Mutating a nanobody against an Spx/MgsR family transcriptional regulator

The target is a transcriptional regulator of the Spx/MgsR family: MRIYYYPACGTCKKALKWLDENKIGYEKRHIVEANLTVKEVEDIYKKSGLPIQKMFNTSGRVYKELNLKEKLKDMTEKEKLELLASDGMLLKRPILVNRTFALIGFKEDEYREKLL

The starting nanobody, numbered sequentially rather than by an antibody scheme, is: QVQLQESGGGLVQAGGSLRLSCAASGRTDGIFDTGWYRQAPGKEREFVATIYRSGSTKYADSVKGRFTISRDNAKNTVYLQMNSLKPEDTAVYYCAALVKLYPSGSYYSRGVKEYWGQGTQVTVSS

The two are predicted to dock like this:
């Protein structure tokens, strides 16, 4: 079980706390320092079952400053995956992933369903 | 990590044509899209056209059917063919690119950044 997180992210802290309280083993990786490849981002995306737009940290400063809301409308899925792999600050976090699933963000009901 | 240089601006009569060029140098393999924006005196900068790495294109409504964006990958150059020019097309035209940053020993060498050229003047006389 691996979790990609950002240290200052409150949602990430909640997810880590919940995992610890429920005694679930995990390996944590800093989402920017992990340097996720395009293939790794694509694997997470496919395992999540979510629309690709849910992979983006839309509240983030980088997302807003680059006006990605408008630019993404005309990008292909491949281009969006390449963009997400180029800057870990663009990825929505935390990301909890294993061999079979990926959970994006933190919703306690989702964590309970997959892990308990 | 990327420099952009526009060229091809000038003075032209209404109904005429111009071709703008945007030559990219430096680490150009990380470009996601290259496009054109324009700014007329007293107005905000507005989007004109862009071409994505895939070859997909996007145009502002005001230029559709008159302007064509294209790319020559061998020359790392993006072109804006401007036909049926109107006085309303008068502006400084800027090239801009969204680019992946590569590690280079700088704290800011990783991530994504937008780069801009210095602009080229297009003047359409009536």
């Amino acid at each position: 079980m691996r979790i990609y997180y950002y240290p200052a992210c409150g949602t990430c802290k909640k997810a880590l706390k919940w995992l610890d309280e429920n005694k679930i083993g995990y390996e944590k990786r800093h989402i920017v320092e992990a340097n996720l490849t395009v293939k790794e981002v694509e694997d997470i995306y496919k395992k999540s079952g979510l629309p690709i737009q849910k992979m983006f940290n839309t509240s983030g400063r980088v997302y807003k400053e680059l006006n990605l809301k408008e630019k993404l409308k005309d990008m292909t899925e491949k281009e969006k995956l390449e963009l997400l792999a180029s800057d870990g600050m663009l990825l929505k976090r935390p990301i909890l992933v294993n061999r079979t699933f990926a959970l994006i963000g933190f919703k306690e009901d989702e964590y309970r369903e997959k892990l308990l | 990590q990327v420099q952009l240089q526009e060229s091809g601006g000038g003075l032209v009569q209404a109904g005429g044509s111009l071709r703008l060029s945007c030559a990219a140098s430096g680490r150009t393999d990380g470009i996601f899209d290259t496009g054109w924006y324009r700014q007329a005196p007293g107005k905000e900068r507005e989007f004109v056209a862009t071409i994505y790495r895939s070859g997909s294109t996007k145009y502002a409504d005001s230029v559709k059917g008159r302007f064509t964006i294209s790319r020559d990958n061998a020359k790392n150059t993006v072109y804006l063919q401007m036909n049926s020019l109107k006085p309303e097309d008068t502006a400084v035209y800027y090239c801009a690119a969204l680019v992946k940053l590569y590690p280079s020993g700088s704290y800011y060498s990783r991530g994504v950044k937008e780069y801009w050229g210095q602009g080229t003047q297009v003047t359409v006389s009536s």

Every structure here, and every gain, loss or tie in binding, is a computed estimate rather than a measurement.

Q: In the binder's CDR1, F32 rests against target E82 and L83, and D33 forms a salt bridge with target K71. Is the F32->E + D33->E variant predicted to be a stronger binder?

A: No, it is predicted to be much weaker than the start, with no reliable bound arrangement. A carboxylate in place of the ring may be repelled by target E82, though the effects of the two mutations cannot be separated.

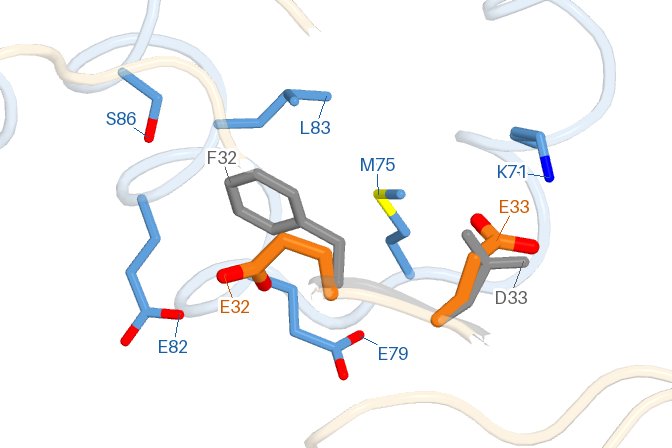
F32->E + D33->E laid onto the earlier pose near target K71, E82 and L83, with old side chains gray, new ones orange and target residues blue. These views use one predicted model apiece and draw its polar contacts as dashes; the discussion ignores those that don't recur across predictions.

Q: Binder S106, in CDR3, makes no lasting contact with the target. How would you characterise the impact of S106->P on the modelled bound state?

A: It is essentially unaltered, so the start remains the running best. Proline finds no steady partner either, although binder R110 gains a hydrogen bond to the backbone of target A85.

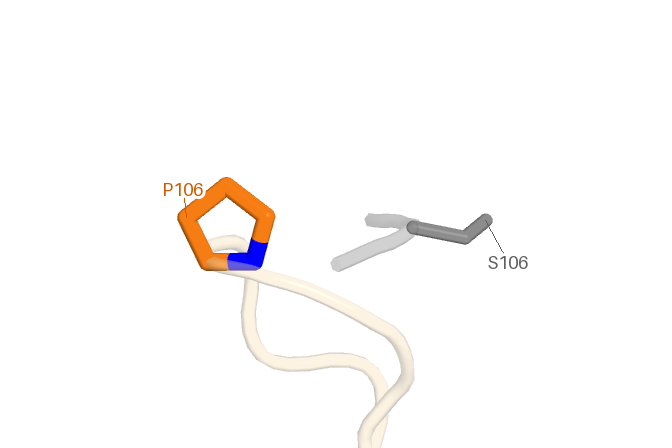
S106->P, with the old binder laid onto the new pose and no target residue near enough to draw.

Q: Take binder F32 alone, with its ring against target E82 and L83. Answer with up, down, or flat: how does F32->R affect predicted binding?

A: Down, steeply, and the binder can no longer be placed with confidence. Arginine might seem a good partner for target E82, but the position probably needs a flat, nonpolar surface more than a charge.

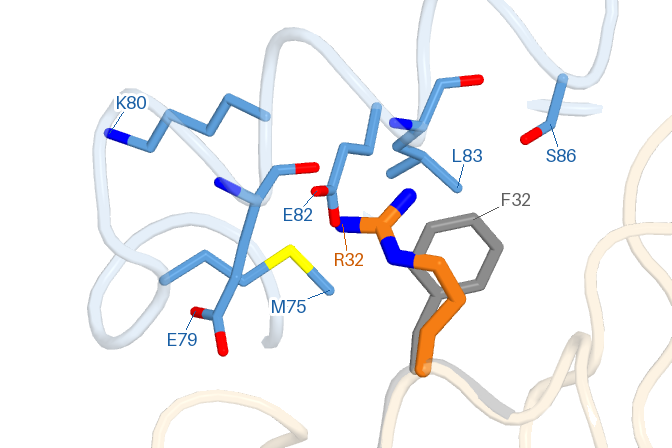
F32->R laid onto the earlier pose, near target E79, E82 and L83.

Q: Binder K58, in CDR2, lies against target D74 and forms a salt bridge with it. Could you say whether, after K58->R, the binder is expected to attach better?

A: Yes, it is expected to attach better, and this variant becomes the running best. R58 keeps the salt bridge and also reaches target E70, while binder L98 picks up target K71. Arginine's longer reach and broader charged group likely suit this acidic patch.

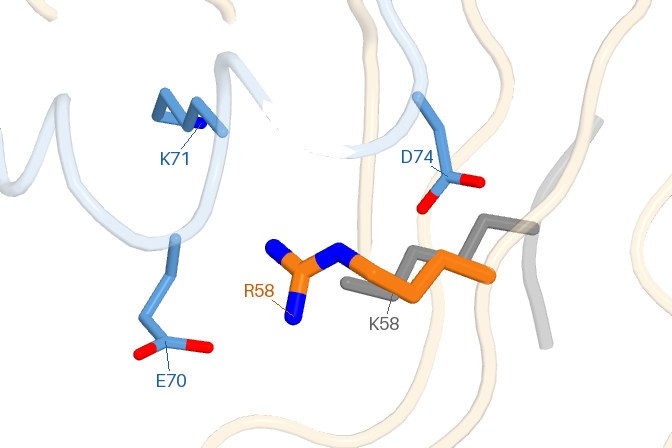
K58->R beside target E70, K71 and D74.

Q: Binder Y52, in CDR2, hydrogen-bonds to the backbone of target K71 and nestles against K71, D74 and M75. Is the Y52->Q variant a stronger binder in the prediction?

A: No, it is computed to be far weaker than the running best, and no dependable pose emerges. Glutamine can make hydrogen bonds, but presumably cannot replace the broad surface of the ring.

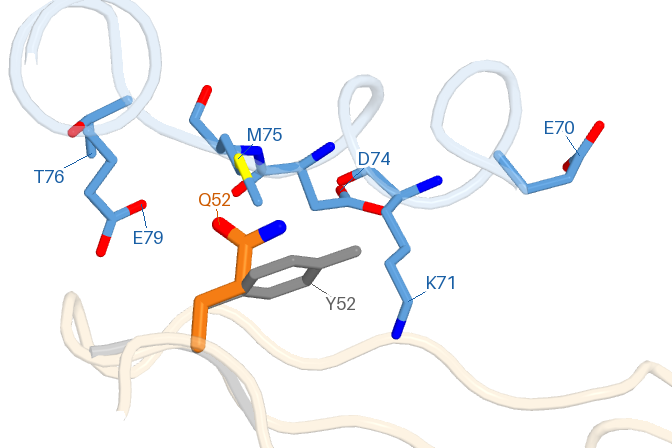
Y52->Q laid onto the earlier pose, near target K71, D74 and M75.

Q: Also in CDR2, the backbone of S54 hydrogen-bonds to target E79, and T57 grazes target D74. What does S54->K + T57->Q do to the modelled bound state?

A: It is greatly destabilised, leaving no trustworthy contacts to read. Lysine may be too bulky where the loop approaches target E79, but the glutamine could also be responsible.

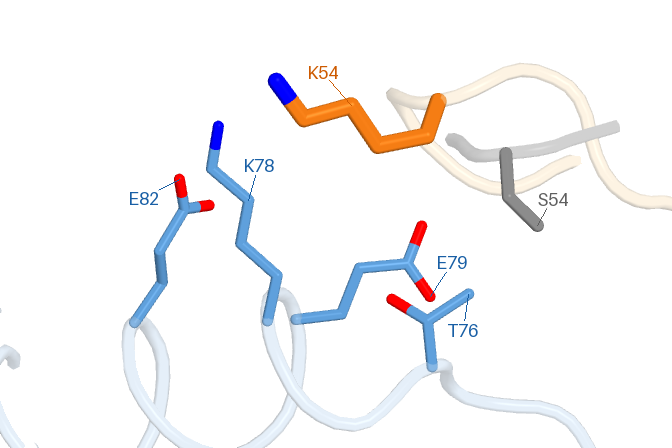
S54->K near target T76, K78, E79 and E82.

Q: Binder S54 has that backbone bond to target E79, and binder S56 brushes target D74. Up, down, or flat: where does S54->L + S56->D send predicted binding?

A: Far down, with no convincing placement on the target. Leucine may crowd the loop, or the new aspartate may be repelled by target D74.

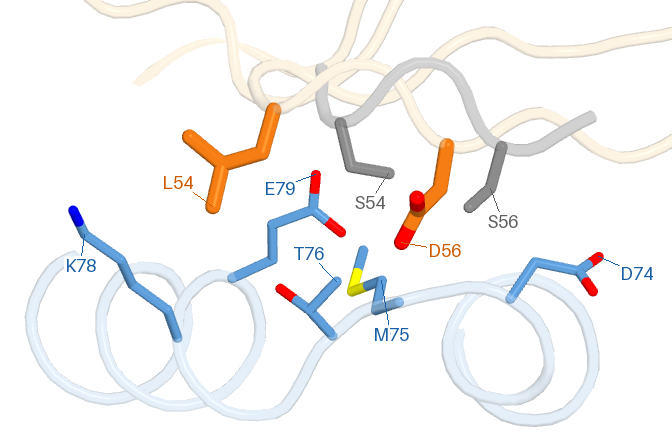
S54->L + S56->D near target D74, T76 and E79.

Q: With R58 in place, binder S106 still has no steady partner on the target. Would you say that after S106->P the binder is predicted to attach better?

A: Yes, predicted attachment improves, and P106 joins R58 in the running best. The proline makes no lasting contact, while binder R110 gains a hydrogen bond to the backbone of target N35. Proline may stiffen CDR3 in a useful shape, but the contacts do not explain why the same mutation is neutral in the starting design.

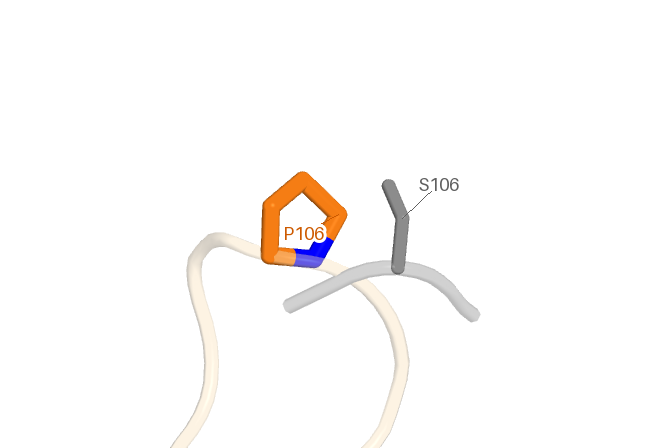
S106->P, with the old binder overlaid on the new pose and no target residue within drawing range.

Q: Binder K100, in CDR3, leans on target S86. Is the K100->S variant expected to be a stronger binder?

A: No, it is expected to be much weaker. S100 hydrogen-bonds to target S86, and binder F32 now touches that residue too, so the contacts hardly explain the loss. Lysine's long chain, or its positive charge near an acidic surface, may matter more than the new bond.

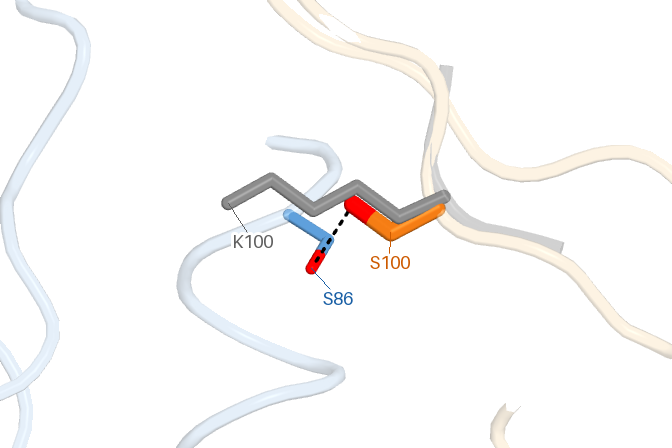
K100->S beside target S86.

Q: In CDR3, L98 touches target L66 and K71, while V112 sits against target L66, L83, S86 and D87, with a backbone hydrogen bond to D87. How would you describe the impact of L98->I + V112->I on the computed bound state?

A: It is destabilised. I98 keeps its partners, and I112 keeps the backbone bond and adds target V62 and L90 while losing S86, which binder F32 picks up. Reaching more residues need not mean a better fit, and either isoleucine may be awkwardly shaped for this patch.

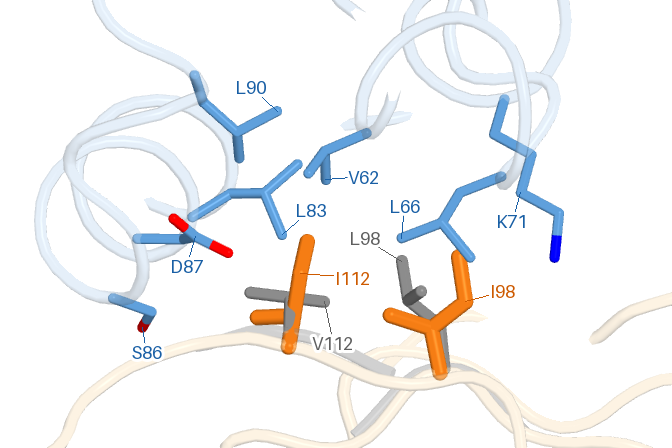
L98->I + V112->I among target V62, L66, K71, L83, D87 and L90.

Q: Now that P106 is present, binder Y52 still contacts target K71, D74 and M75 and bonds to the K71 backbone. Up, down, or flat: how does Y52->Q affect computed binding?

A: Sharply down, again without a reliable pose. The change in CDR3 apparently does nothing to make the tyrosine dispensable.

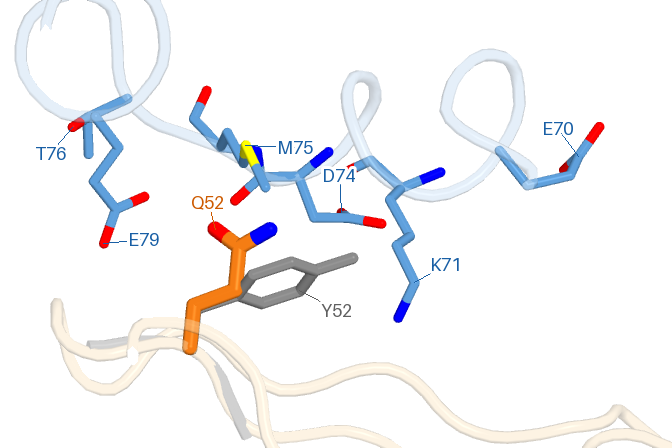
Y52->Q overlaid on the earlier pose, beside target K71, D74 and M75.

Q: Binder D33 has its salt bridge to target K71, and K113 in CDR3 only skims target L66. Could you say whether, after D33->L + K113->G, the modelled binder attaches better?

A: Yes, it is predicted to attach far better, and both mutations enter the running best. L33 lies against target K71, G113 still only skims target L66, and binder L98 gains target L68. Leucine may suit the hydrocarbon stem of the target lysine, whose charge binder E114 still pairs with. Glycine may instead help by letting CDR3 settle, so neither mutation can take the credit alone.

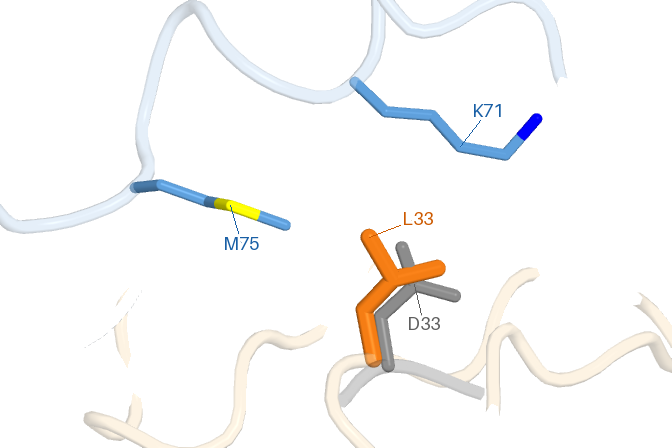
D33->L beside target K71 and M75.

Q: Binder Y52 retains its hydrogen bond to the target K71 backbone and its contacts with K71, D74 and M75. Is the Y52->F variant, which lacks only the hydroxyl, predicted to bind more strongly?

A: No, it is predicted to be weaker. The ring stays against target D74 and M75, but both the bond and the contact with K71 disappear, suggesting that the hydroxyl anchors it there.

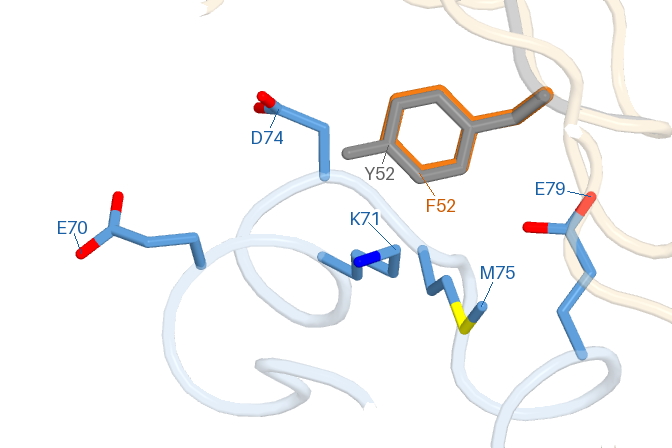
Y52->F near target K71, D74 and M75.

Q: Binder Y52 sits as before, and R110 in CDR3 lies against target N35, hydrogen-bonding to it and to the backbones of target L36 and A85. How does Y52->N + R110->Y affect the modelled bound state?

A: It is destabilised. N52 hydrogen-bonds to target E79 and the D74 backbone, while Y110 only brushes target N35 and S86. Binder F32 and L33 gain target M75, and L33 also reaches D74. These contacts seem not to repay the lost hydrogen bonds, though each mutation's share is unknown.

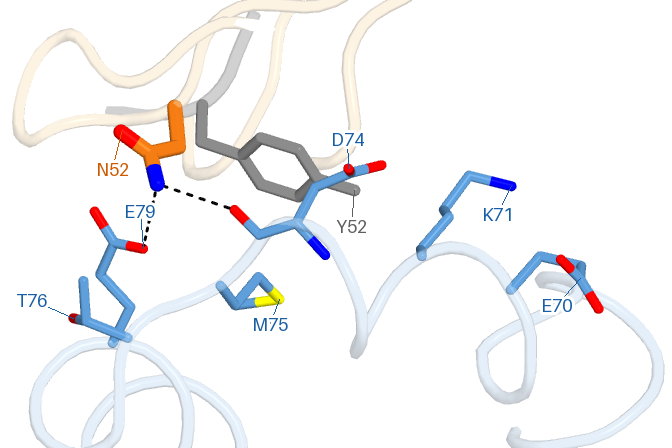
Y52->N near target K71, D74 and E79.

Q: Binder S54 bonds through its backbone to target E79, and binder R110 to target N35, L36 and A85. Up, down, or flat: what does S54->K + R110->S do to predicted binding?

A: Down by a wide margin, with no credible pose. Serine is probably too short to reach the arginine's partners, and lysine at 54 may add a penalty of its own.

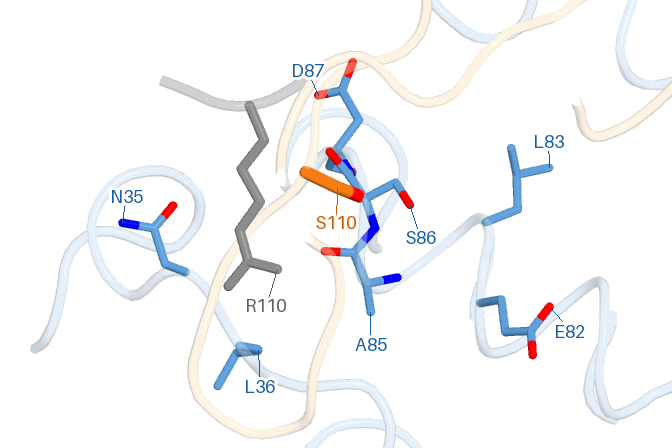
R110->S laid onto the earlier pose, near target N35, L36 and A85.

Q: Consider binder R110 alone, with its hydrogen bonds to target N35, L36 and A85. Would you say that after R110->T the binder is expected to attach better?

A: No, it is expected to attach far less well. T110 loses those bonds and merely grazes target D87, so arginine's length and hydrogen-bond donors appear important. The milder loss in the variant carrying Y110 could reflect tyrosine's greater bulk, but that variant also changes position 52.

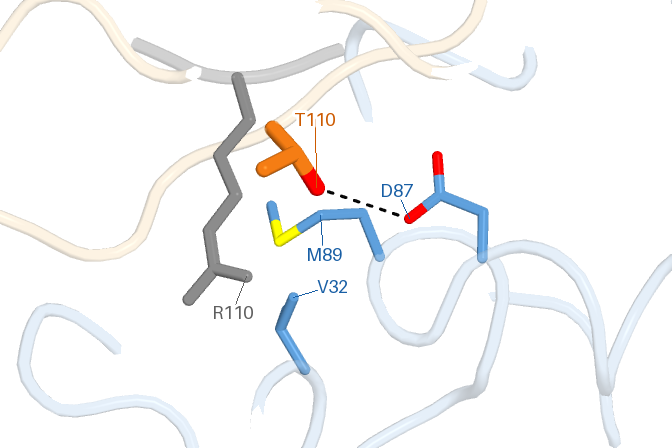
R110->T, with the old binder laid onto the new pose, near target V32, D87 and M89.

Q: Return to binder Y52, set against target K71, D74 and M75 and bonded to the K71 backbone. Is the Y52->K variant computed to be a stronger binder?

A: No, it is computed to be much weaker. K52 touches target D74, bonds to its backbone and forms a salt bridge with target E79, but binder R53 loses its backbone bond to E79. The new charge pair seems to cost both the hold on target K71 and a neighbour's hydrogen bond.

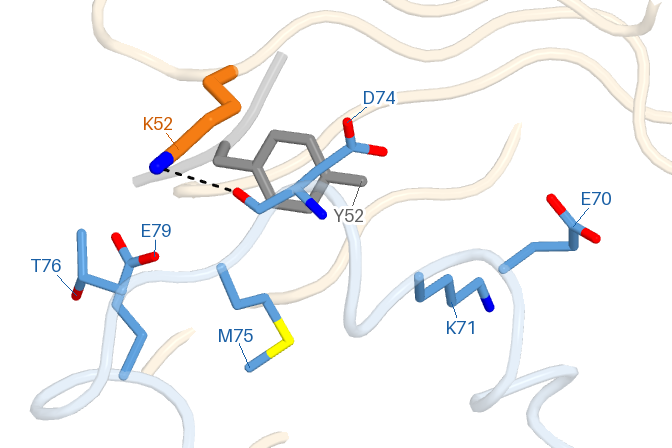
Y52->K near target K71, D74, M75 and E79.

The best design overall carries D33->L + K58->R + S106->P + K113->G. It has a confidently modelled interface and is predicted to bind far better than the start: QVQLQESGGGLVQAGGSLRLSCAASGRTDGIFLTGWYRQAPGKEREFVATIYRSGSTRYADSVKGRFTISRDNAKNTVYLQMNSLKPEDTAVYYCAALVKLYPSGPYYSRGVGEYWGQGTQVTVSS

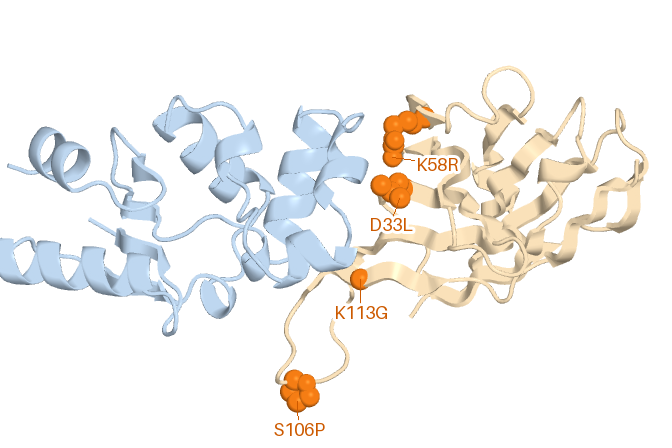
The whole final complex, with the target pale blue, the binder pale orange and the side chains that differ from the start as orange spheres.

The predictions favor a binder with aromatic rings at 32 and 52: phenylalanine against target E82 and L83, and tyrosine against target K71, D74 and M75, with its hydroxyl available for the K71 backbone. They favor arginine at 110 to reach target N35, L36 and A85, and lysine over serine at 100 beside target S86. Binder L98 and V112 cover the nonpolar patch of target L66, L68 and L83, and fare better than a pair of isoleucines. The backbones of binder R53 and S54 hold target E79, while binder R53 and E114 form salt bridges with target E82 and K71, respectively.

The predicted gains come from leucine at 33 together with glycine at 113, from arginine at 58, although it is not among the final design's steady contacts, and from proline at 106 once R58 is present. The predictions argue against a charge at 32, any tested replacement for Y52, and a short side chain at 110. Larger residues at 54 are also suspect, though they are tested only alongside other mutations. On this target, a new salt bridge or hydrogen bond is not enough reason to give up a side chain that already fits.